User: What surface does this nanobody cover on its target, the protein-L-isoaspartate O-methyltransferase of Methanococcoides burtonii?

Target: MIRALKANGTDQRVLNAMKKVPRHLFLPEDMQSFAYADTPLPIGYDQTISAPHMVAIMCDLLKITEGMTILEIGSGSGYNAAVMAELAGENGKVYTVERIPELVDLARNNLERAGYSNVTVVHDDGSCGLPEHAPYDRIAVTSVAPEVPPPLREQLSKNGIMVIPVGTQYQTLVVVKKDSKGNITHKAMGEVIFVPLIGKYGF

Starting nanobody: EVQLVESGGGQVETGGSLRLSCQASGSTFRLYDMAWFRQRPGKEREFVATIGASGSYTTYGSSVKGRFTISRDNAKSTVYLQMNSLKPEDTAVYYCYAVRGGESSWGQGTQVTVSS

Computed backbone of the complex, before any changes:
């Protein structure tokens, strides 16, 4: 896993974080042998853990530094939240929102077992963000929305970065930046395939 | 170290059957957990089936459960995927995968096309 991600130009800080996070603990027992294959894997409830290269790409684009407050939309197994928690360090904070109650429990249990106490899993409609702890230095969206949800743009801090897949028929990974004056820019990073974001500002 | 070569792909009509084979070489096959993955047109690679090194443990993806059967023959260093009741949505490149501890390998893939 790490050699392949390094060969693809993944940032060294992201490589170090992914090396530390025990990806196999975020998988069902029968999938644990395959944890480090560069592919999505089933976690139940018609959901998947993202392929290692997709986690690496998103974390590279987010430019996470120590002490940041991060919002994730779509907790899944909790793996990506753990990688972001490693990058943000012990003084950082990750809030991750999950709509599927069984995945909320799964992510909480996996994060506890892996030793990540600076991650909070919230059961809610992630398309609305999480206003009560806004603004966020970084926003990671791990499910495709038809367009960038307005609440997520509003909850992004000045000098913040959001990474989100958008589209209906074709999905594009988009980097959203807010500058020091609050102006928003978007940059398309290429075609991707994610599960749908279900909710008020999703599907 | 372990090298994997898939075979048995091809074109088949809806409702038909195919059997894929994956021949392993270059290492001790019986020590590897074996799996099949597939990549459908315009889709991400997805899990199909796995069989443990001992052969007594199998798991299937929900879309293939009850239609596909994974098996292995350790004497021939071969893993099989029996695909029954094929549907057009089973059209994909099928990949063999082997893992043992920190070692893993992918095959080159074999095309399966299911026509209506």
């Amino acid at each position: 896993m790490i050699r392949a991600l390094k060969a693809n130009g993944t940032d060294q800080r992201v490589l170090n974080a992914m090396k530390k996070v025990p990806r196999h603990l975020f998988l069902p027992e029968d999938m644990q042998s395959f944890a480090y294959a560069d592919t999505p894997l089933p976690i139940g409830y018609d959901q998947t853990i993202s392929a290692p290269h997709m986690v690496a790409i998103m974390c590279d684009l987010l430019k996470i530094t120590e002490g940041m407050t991060i919002l994730e939309i779509g907790s899944g197994s909790g793996y990506n939240a753990a990688v972001m928690a490693e990058l943000a360090g012990e003084n950082g904070k990750v809030y991750t929102v999950e709509r599927i109650p069984e995945l909320v429990d799964l992510a909480r249990n996996n994060l506890e077992r892996a030793g990540y106490s600076n991650v909070t899993v919230v059961h809610d409609d992630g398309s609305c963000g999480l206003p009560e702890h806004a603004p966020y230095d970084r926003i990671a969206v791990t499910s495709v929305a038809p367009e960038v949800p307005p609440p997520l743009r509003e909850q992004l801090s000045k000098n913040g970065i959001m990474v989100i897949p958008v589209g209906t028929q074709y999905q594009t990974l988009v980097v959203v930046k807010k500058d020091s004056k609050g102006n928003i820019t978007h940059k398309a990073m290429g075609e991707v395939i994610f599960v749908p974001l279900i909710g008020k500002y999703g599907f | 170290e372990v090298q994997l070569v898939e075979s048995g792909g091809g074109q088949v009509e809806t409702g038909g059957s195919l059997r894929l084979s994956c021949q392993a070489s270059g290492s001790t096959f019986r020590l590897y957990d074996m799996a099949w993955f597939r990549q459908r047109p315009g889709k991400e690679r997805e899990f199909v089936a796995t069989i443990g090194a001992s052969g007594s443990y199998t798991t299937y993806g929900s879309s293939v459960k009850g239609r596909f059967t994974i098996s292995r023959d350790n004497a021939k260093s071969t893993v099989y995927l029996q695909m029954n009741s094929l549907k057009p949505e089973d059209t994909a490149v099928y990949y063999c995968y082997a893992v043992r501890g920190g070692e893993s390998s992918w095959g080159q893939g074999t095309q399966v096309t299911v026509s209506s």

Model: It covers a short helical stretch of the target, including D30, M31, S33 and F34, the following loop with A37, T39 and P40, and the strand residues L41 and P42. The nanobody meets this partly polar, partly hydrophobic surface with its three CDR loops and several framework residues. Numbering is sequential along each chain rather than by an antibody scheme.

Every structure and binding effect described here is a computational prediction, not a measurement. Each step mutates the nanobody and is compared with the reference, the best design up to that point.

User: Is the A35V, Y57H variant a weaker or stronger partner for the target?

Model: Much weaker, the prediction suggests. In the reference, the binder's A35 in CDR1 rests against the target's F34, and its Y57 in CDR2 lies on the target's D30. The variant has no reliable pose, so its contacts are unknown. A branched valine may crowd the phenyl ring, but the two mutations cannot be judged separately.

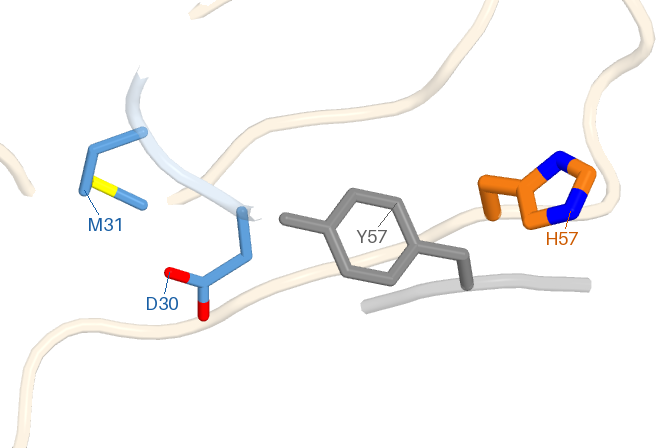
Y57H near the target's D30 and M31, with the old side chain in gray, the new one in orange and target residues in blue. Only one of the repeated predictions is pictured each time, with dashes for its possible hydrogen bonds; some don't hold up in repeat predictions, and the text doesn't count them.

User: True or false: with A35L, T50R and T59N, the binder no longer binds the target as well as the reference.

Model: True, it is predicted to bind far less well. The binder's A35 and its CDR2 residue T50 both touch the target's F34, while T59, also in CDR2, hydrogen-bonds to the target's D30. No dependable complex emerges for the variant. Two long side chains next to one aromatic ring could be too much bulk, and asparagine may not reproduce the threonine's bond.

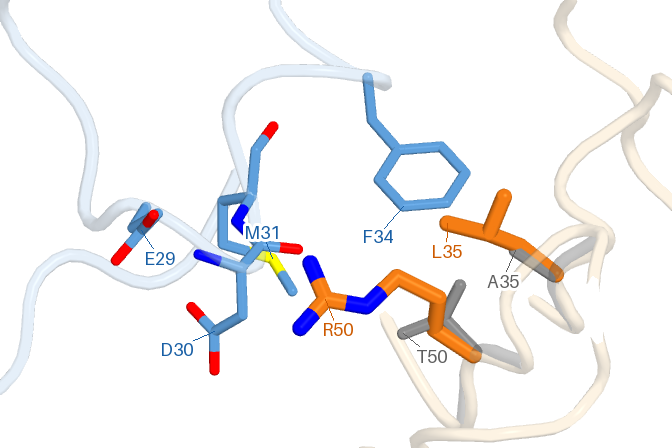
T50R and A35L laid onto the earlier pose, with the target's E29, D30, M31 and F34.

User: Evaluate how A35W, Y57R and T59H affect this binder compared with the reference.

Model: In the prediction, it underperforms by a wide margin. The mutations replace one contact with the target's F34 and two with its D30, and the binder's placement becomes uncertain. Tryptophan in a space that holds a methyl group is a plausible cause, though not a proven one.

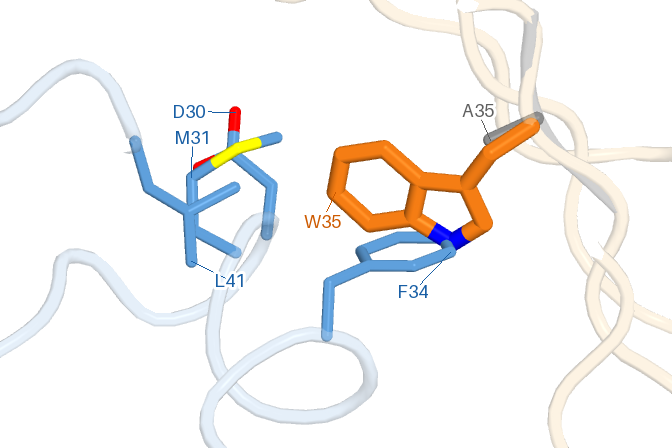
A35W overlaid on the earlier pose, with the target's D30, M31, F34 and L41.

User: Is binding lost with V99I?

Model: Yes, predicted binding declines. The binder's V99, in CDR3, nestles against the target's S33 and F34. Isoleucine adds just one carbon, yet the variant has no trustworthy pose. Since this mutation comes alone, it suggests there is little spare room at this spot.

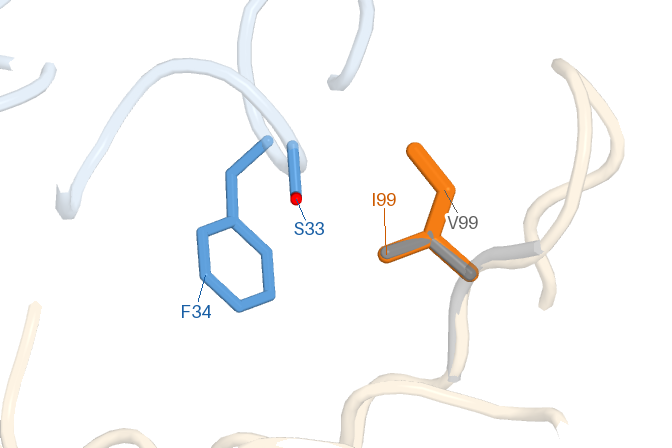
V99I placed on the earlier pose, beside the target's S33 and F34.

User: Does the combination D33S, T59R and Y97Q make a weaker or stronger partner?

Model: A far weaker one, as modelled. In the reference, the binder's D33 in CDR1 hydrogen-bonds to the target's S33, its T59 bonds to the target's D30, and its Y97 in CDR3 covers the target's F34 and A37. The variant does not settle into a convincing pose. Altering both hydrogen-bonding residues while removing an aromatic ring probably takes away too much support.

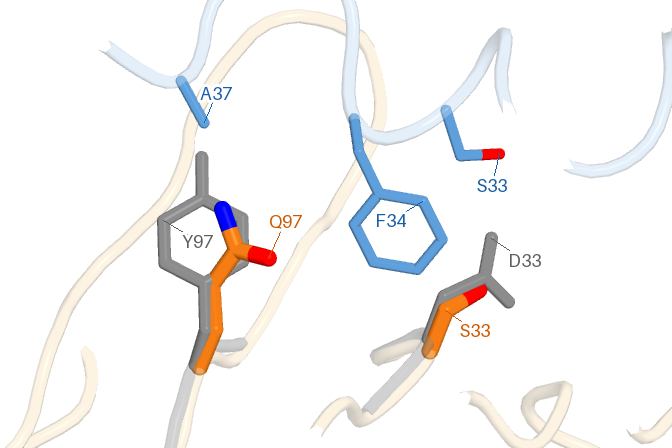
D33S and Y97Q superimposed on the earlier pose, with the target's S33, F34 and A37.

User: True or false: T50E leaves the binder less able to bind than the reference.

Model: True, computed binding falls sharply. The binder's T50 sits against the target's F34, and with glutamate there the complex cannot be placed reliably. A carboxylate is costly to bury beside a hydrophobic ring, and the target's acidic D30 may repel it. Either could account for the result.

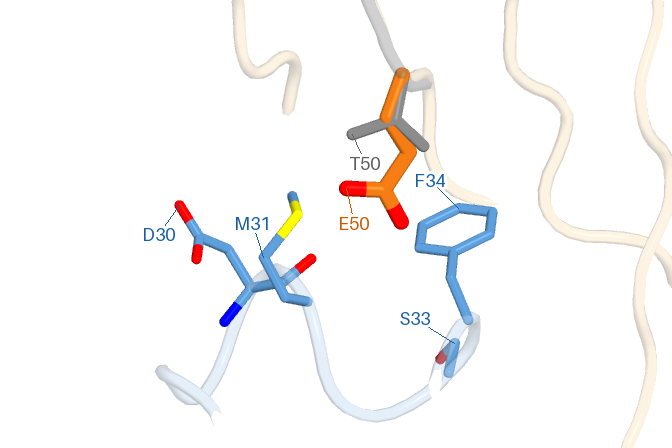
T50E laid onto the earlier pose, with the target's D30, M31, S33 and F34.

User: How does a binder with M34I and T50W compare with the reference?

Model: It probably matches it, going by the prediction, but it docks differently. The binder's M34, in CDR1, only grazes the target's F34, and isoleucine there makes no lasting contact. Where the binder's T50 touches that same ring, W50 instead lies against the target's P42, D46, Q47 and T48.

The broad indole seems to find another surface, so the tie does not show that tryptophan fits the original site. The starting design remains the reference.

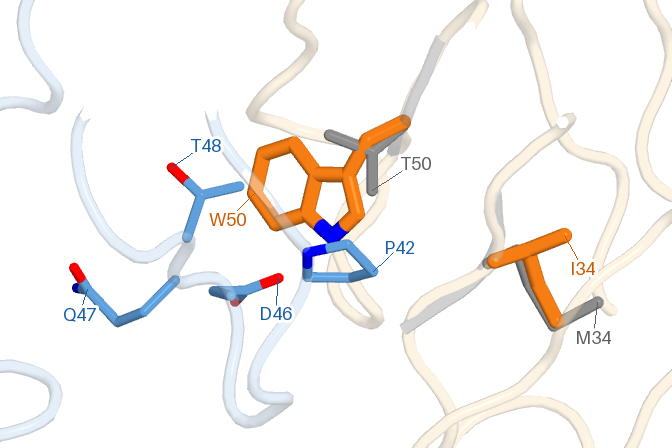
T50W and M34I, with the old binder laid onto the new pose and the target's P42, D46, Q47 and T48 drawn.

User: Do Y57M and V99P cost the binder any binding?

Model: Yes, a large decline is predicted. The binder's Y57 meets the target's D30 and its V99 meets the target's S33 and F34, whereas the variant has no clear pose. Proline restricts the backbone and lacks an amide hydrogen, so it may distort CDR3. The methionine's share is unknown.

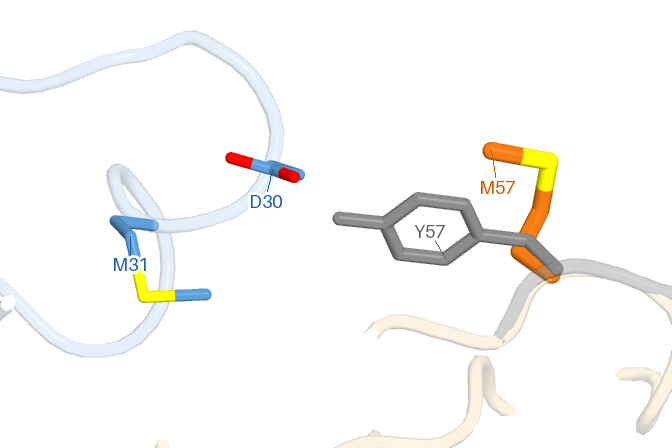
Y57M overlaid on the earlier pose, near the target's D30 and M31.

User: Is the Y57R variant a weaker or stronger partner?

Model: Stronger, by the prediction, and it becomes the reference. The binder's Y57 lies on the target's D30, but R57 holds no steady contact with the target, so the contacts do not explain the gain. A positive charge near an acidic surface might help from a distance. The result also suggests that the other mutations lie behind the poor showing of A35W, Y57R and T59H together.

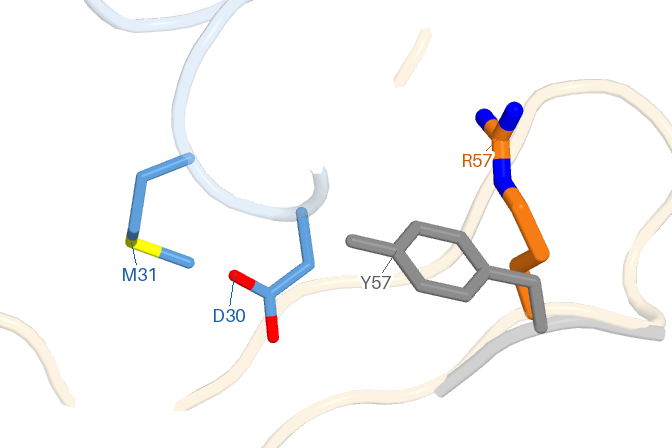
Y57R with the target's D30 and M31.

User: True or false: adding R30S, M34F and R100K makes it bind less well than the reference.

Model: False; it is expected to bind better, and all three mutations carry forward. The binder's positions 30 in CDR1 and 100 in CDR3 have no persistent target contact before or after. Its new F34 only brushes the target's F34, as the methionine does. The contacts leave the gain unexplained. An effect on loop shape is possible, but no one mutation can take the credit.

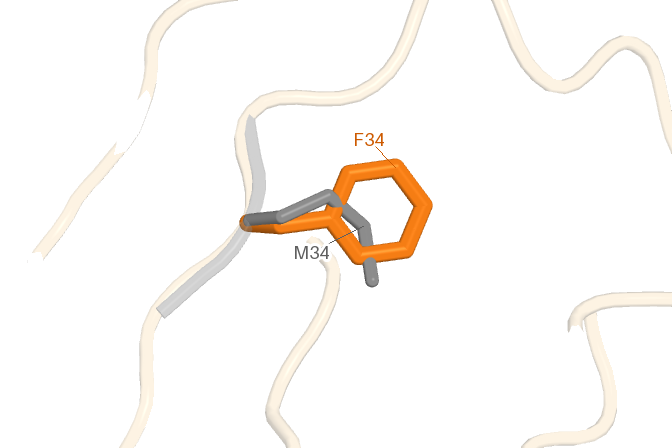
The binder's M34F, with no target residue close enough to draw.

User: Evaluate E103G and S104G against the reference.

Model: The variant probably underperforms in predicted binding, so the reference stays. Neither of these CDR3 positions keeps contact with the target, with or without the mutations. Two more glycines may make the loop too flexible, although the contacts give no evidence on that.

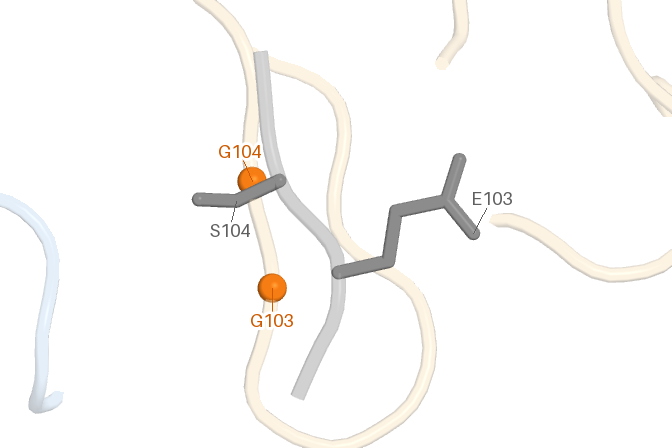
E103G and S104G, with no target residue near enough to show.

User: Is binding lost with V99T and S104G?

Model: No, the prediction shows a gain, and this becomes the reference. The binder's T99 keeps the valine's packing against the target's S33 and F34 and adds a hydrogen bond to the backbone of that serine. G104, like the serine it replaces, has no steady target contact. Elsewhere, the binder's framework residue E44 picks up a contact with the target's I193.

Threonine is about the size of valine but carries a hydroxyl, so it can add a bond without the bulk of isoleucine. That is an attractive explanation, though V99T is not tested alone.

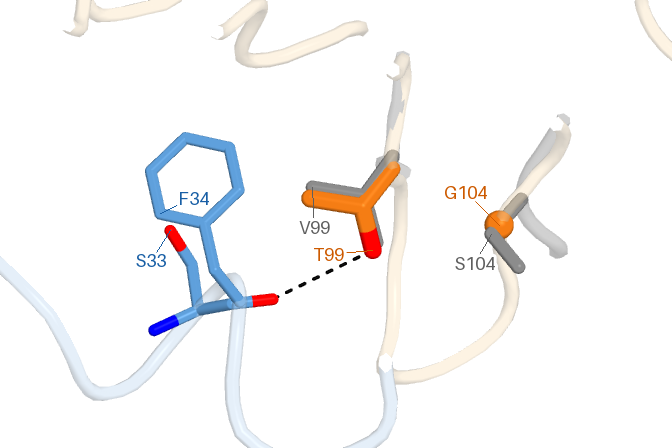
V99T and S104G, with the target's S33 and F34.

User: Do A35I, T59H and G102M give a weaker or stronger partner?

Model: A much weaker one, according to the prediction, even though the new side chains all reach the target. The binder's I35 still touches the target's F34. H59 keeps the hydrogen bond and packing with the target's D30 and extends to M31. In CDR3, G102 only skims the target's Y36, while M102 lies against the target's H24, Q32, S33 and Y36.

However, the binder's E44 loses the target's P40, and its W106 loses the target's T39. The added bulk may lever the framework away from the target's loop, so local gains can come at the expense of the overall fit.

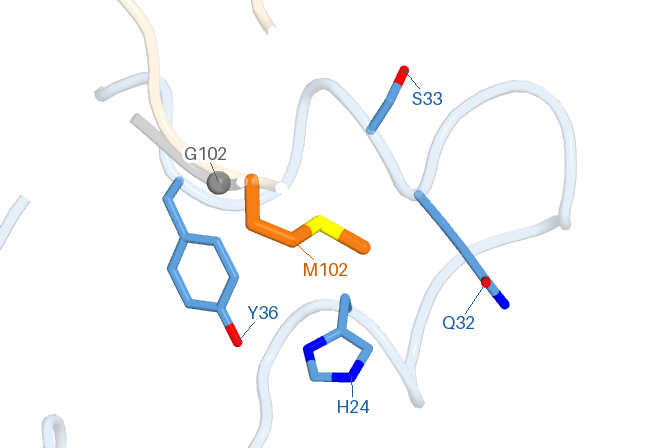
G102M with the target's H24, Q32, S33 and Y36.

User: True or false: with Y97Q alone, the binder no longer binds as well as the reference.

Model: True, its modelled binding is far poorer. The binder's Y97 spans the target's F34 and A37, but glutamine reaches only F34. The binder's D33 also stops packing against that ring. A flexible, polar amide seems a poor substitute for a flat aromatic face on this hydrophobic patch, and it may contribute to the earlier decline involving Y97Q too.

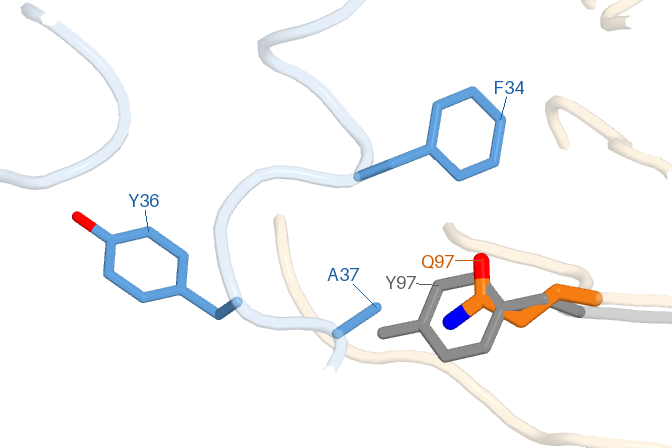
Y97Q with the target's F34, Y36 and A37.

User: How does D33G affect the binder relative to the reference?

Model: It is predicted to underperform heavily. The binder's D33 hydrogen-bonds to the target's S33 and leans on the target's F34, and glycine keeps neither contact. Removing the side chain probably costs both a polar anchor and some cover for the ring, and it may loosen CDR1.

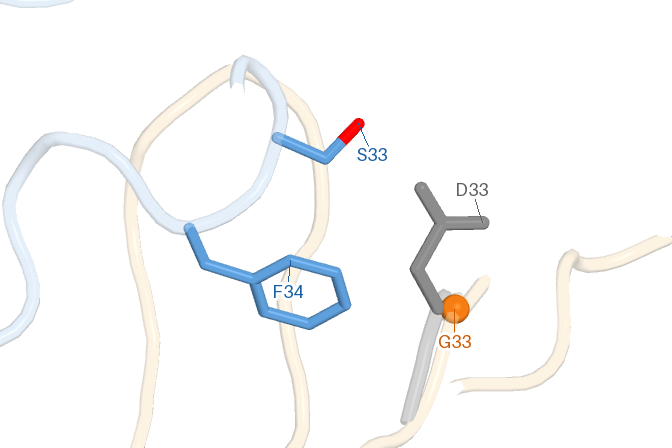
The binder's D33G, with the target's S33 and F34.

User: Which design is best overall?

Model: The one carrying R30S, M34F, Y57R, V99T, R100K and S104G. It is predicted to bind far better than the start, with a confidently modelled interface.

Its sequence: EVQLVESGGGQVETGGSLRLSCQASGSTFSLYDFAWFRQRPGKEREFVATIGASGSRTTYGSSVKGRFTISRDNAKSTVYLQMNSLKPEDTAVYYCYATKGGEGSWGQGTQVTVSS

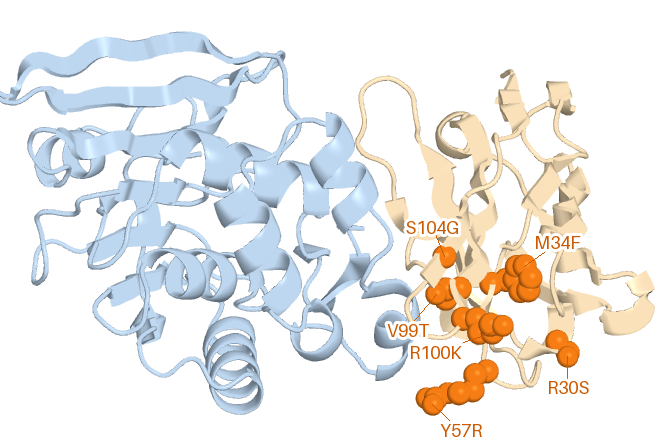
The whole final complex, with the target in pale blue, the binder in pale orange and side chains that differ from the start as orange spheres.

User: What does this target want from a binder?

Model: The predictions favor a close fit around the target's F34, formed by the binder's D33, A35, T50, Y97 and T99. That means an aromatic ring at 97 and compact side chains at 35, 50 and 99. Every enlargement of A35 fares badly, though always alongside other mutations.

They also favor hydrogen bonds at the rim: from the binder's D33 to the target's S33, from T99 to that serine's backbone, and from T59 to the target's D30. Arginine is preferred to tyrosine at the binder's position 57, despite making no steady contact.

The framework completes the modelled interface, although these positions are never varied. The binder's F37 meets the target's T39 and L41, F47 meets M31 and P42, W106 meets T39, and E44 meets P40 and I193.

The predictions argue against glutamate at the binder's position 50, isoleucine at 99, glutamine at 97, glycine at 33, glycines at both 103 and 104, and added bulk that comes with lost framework contacts.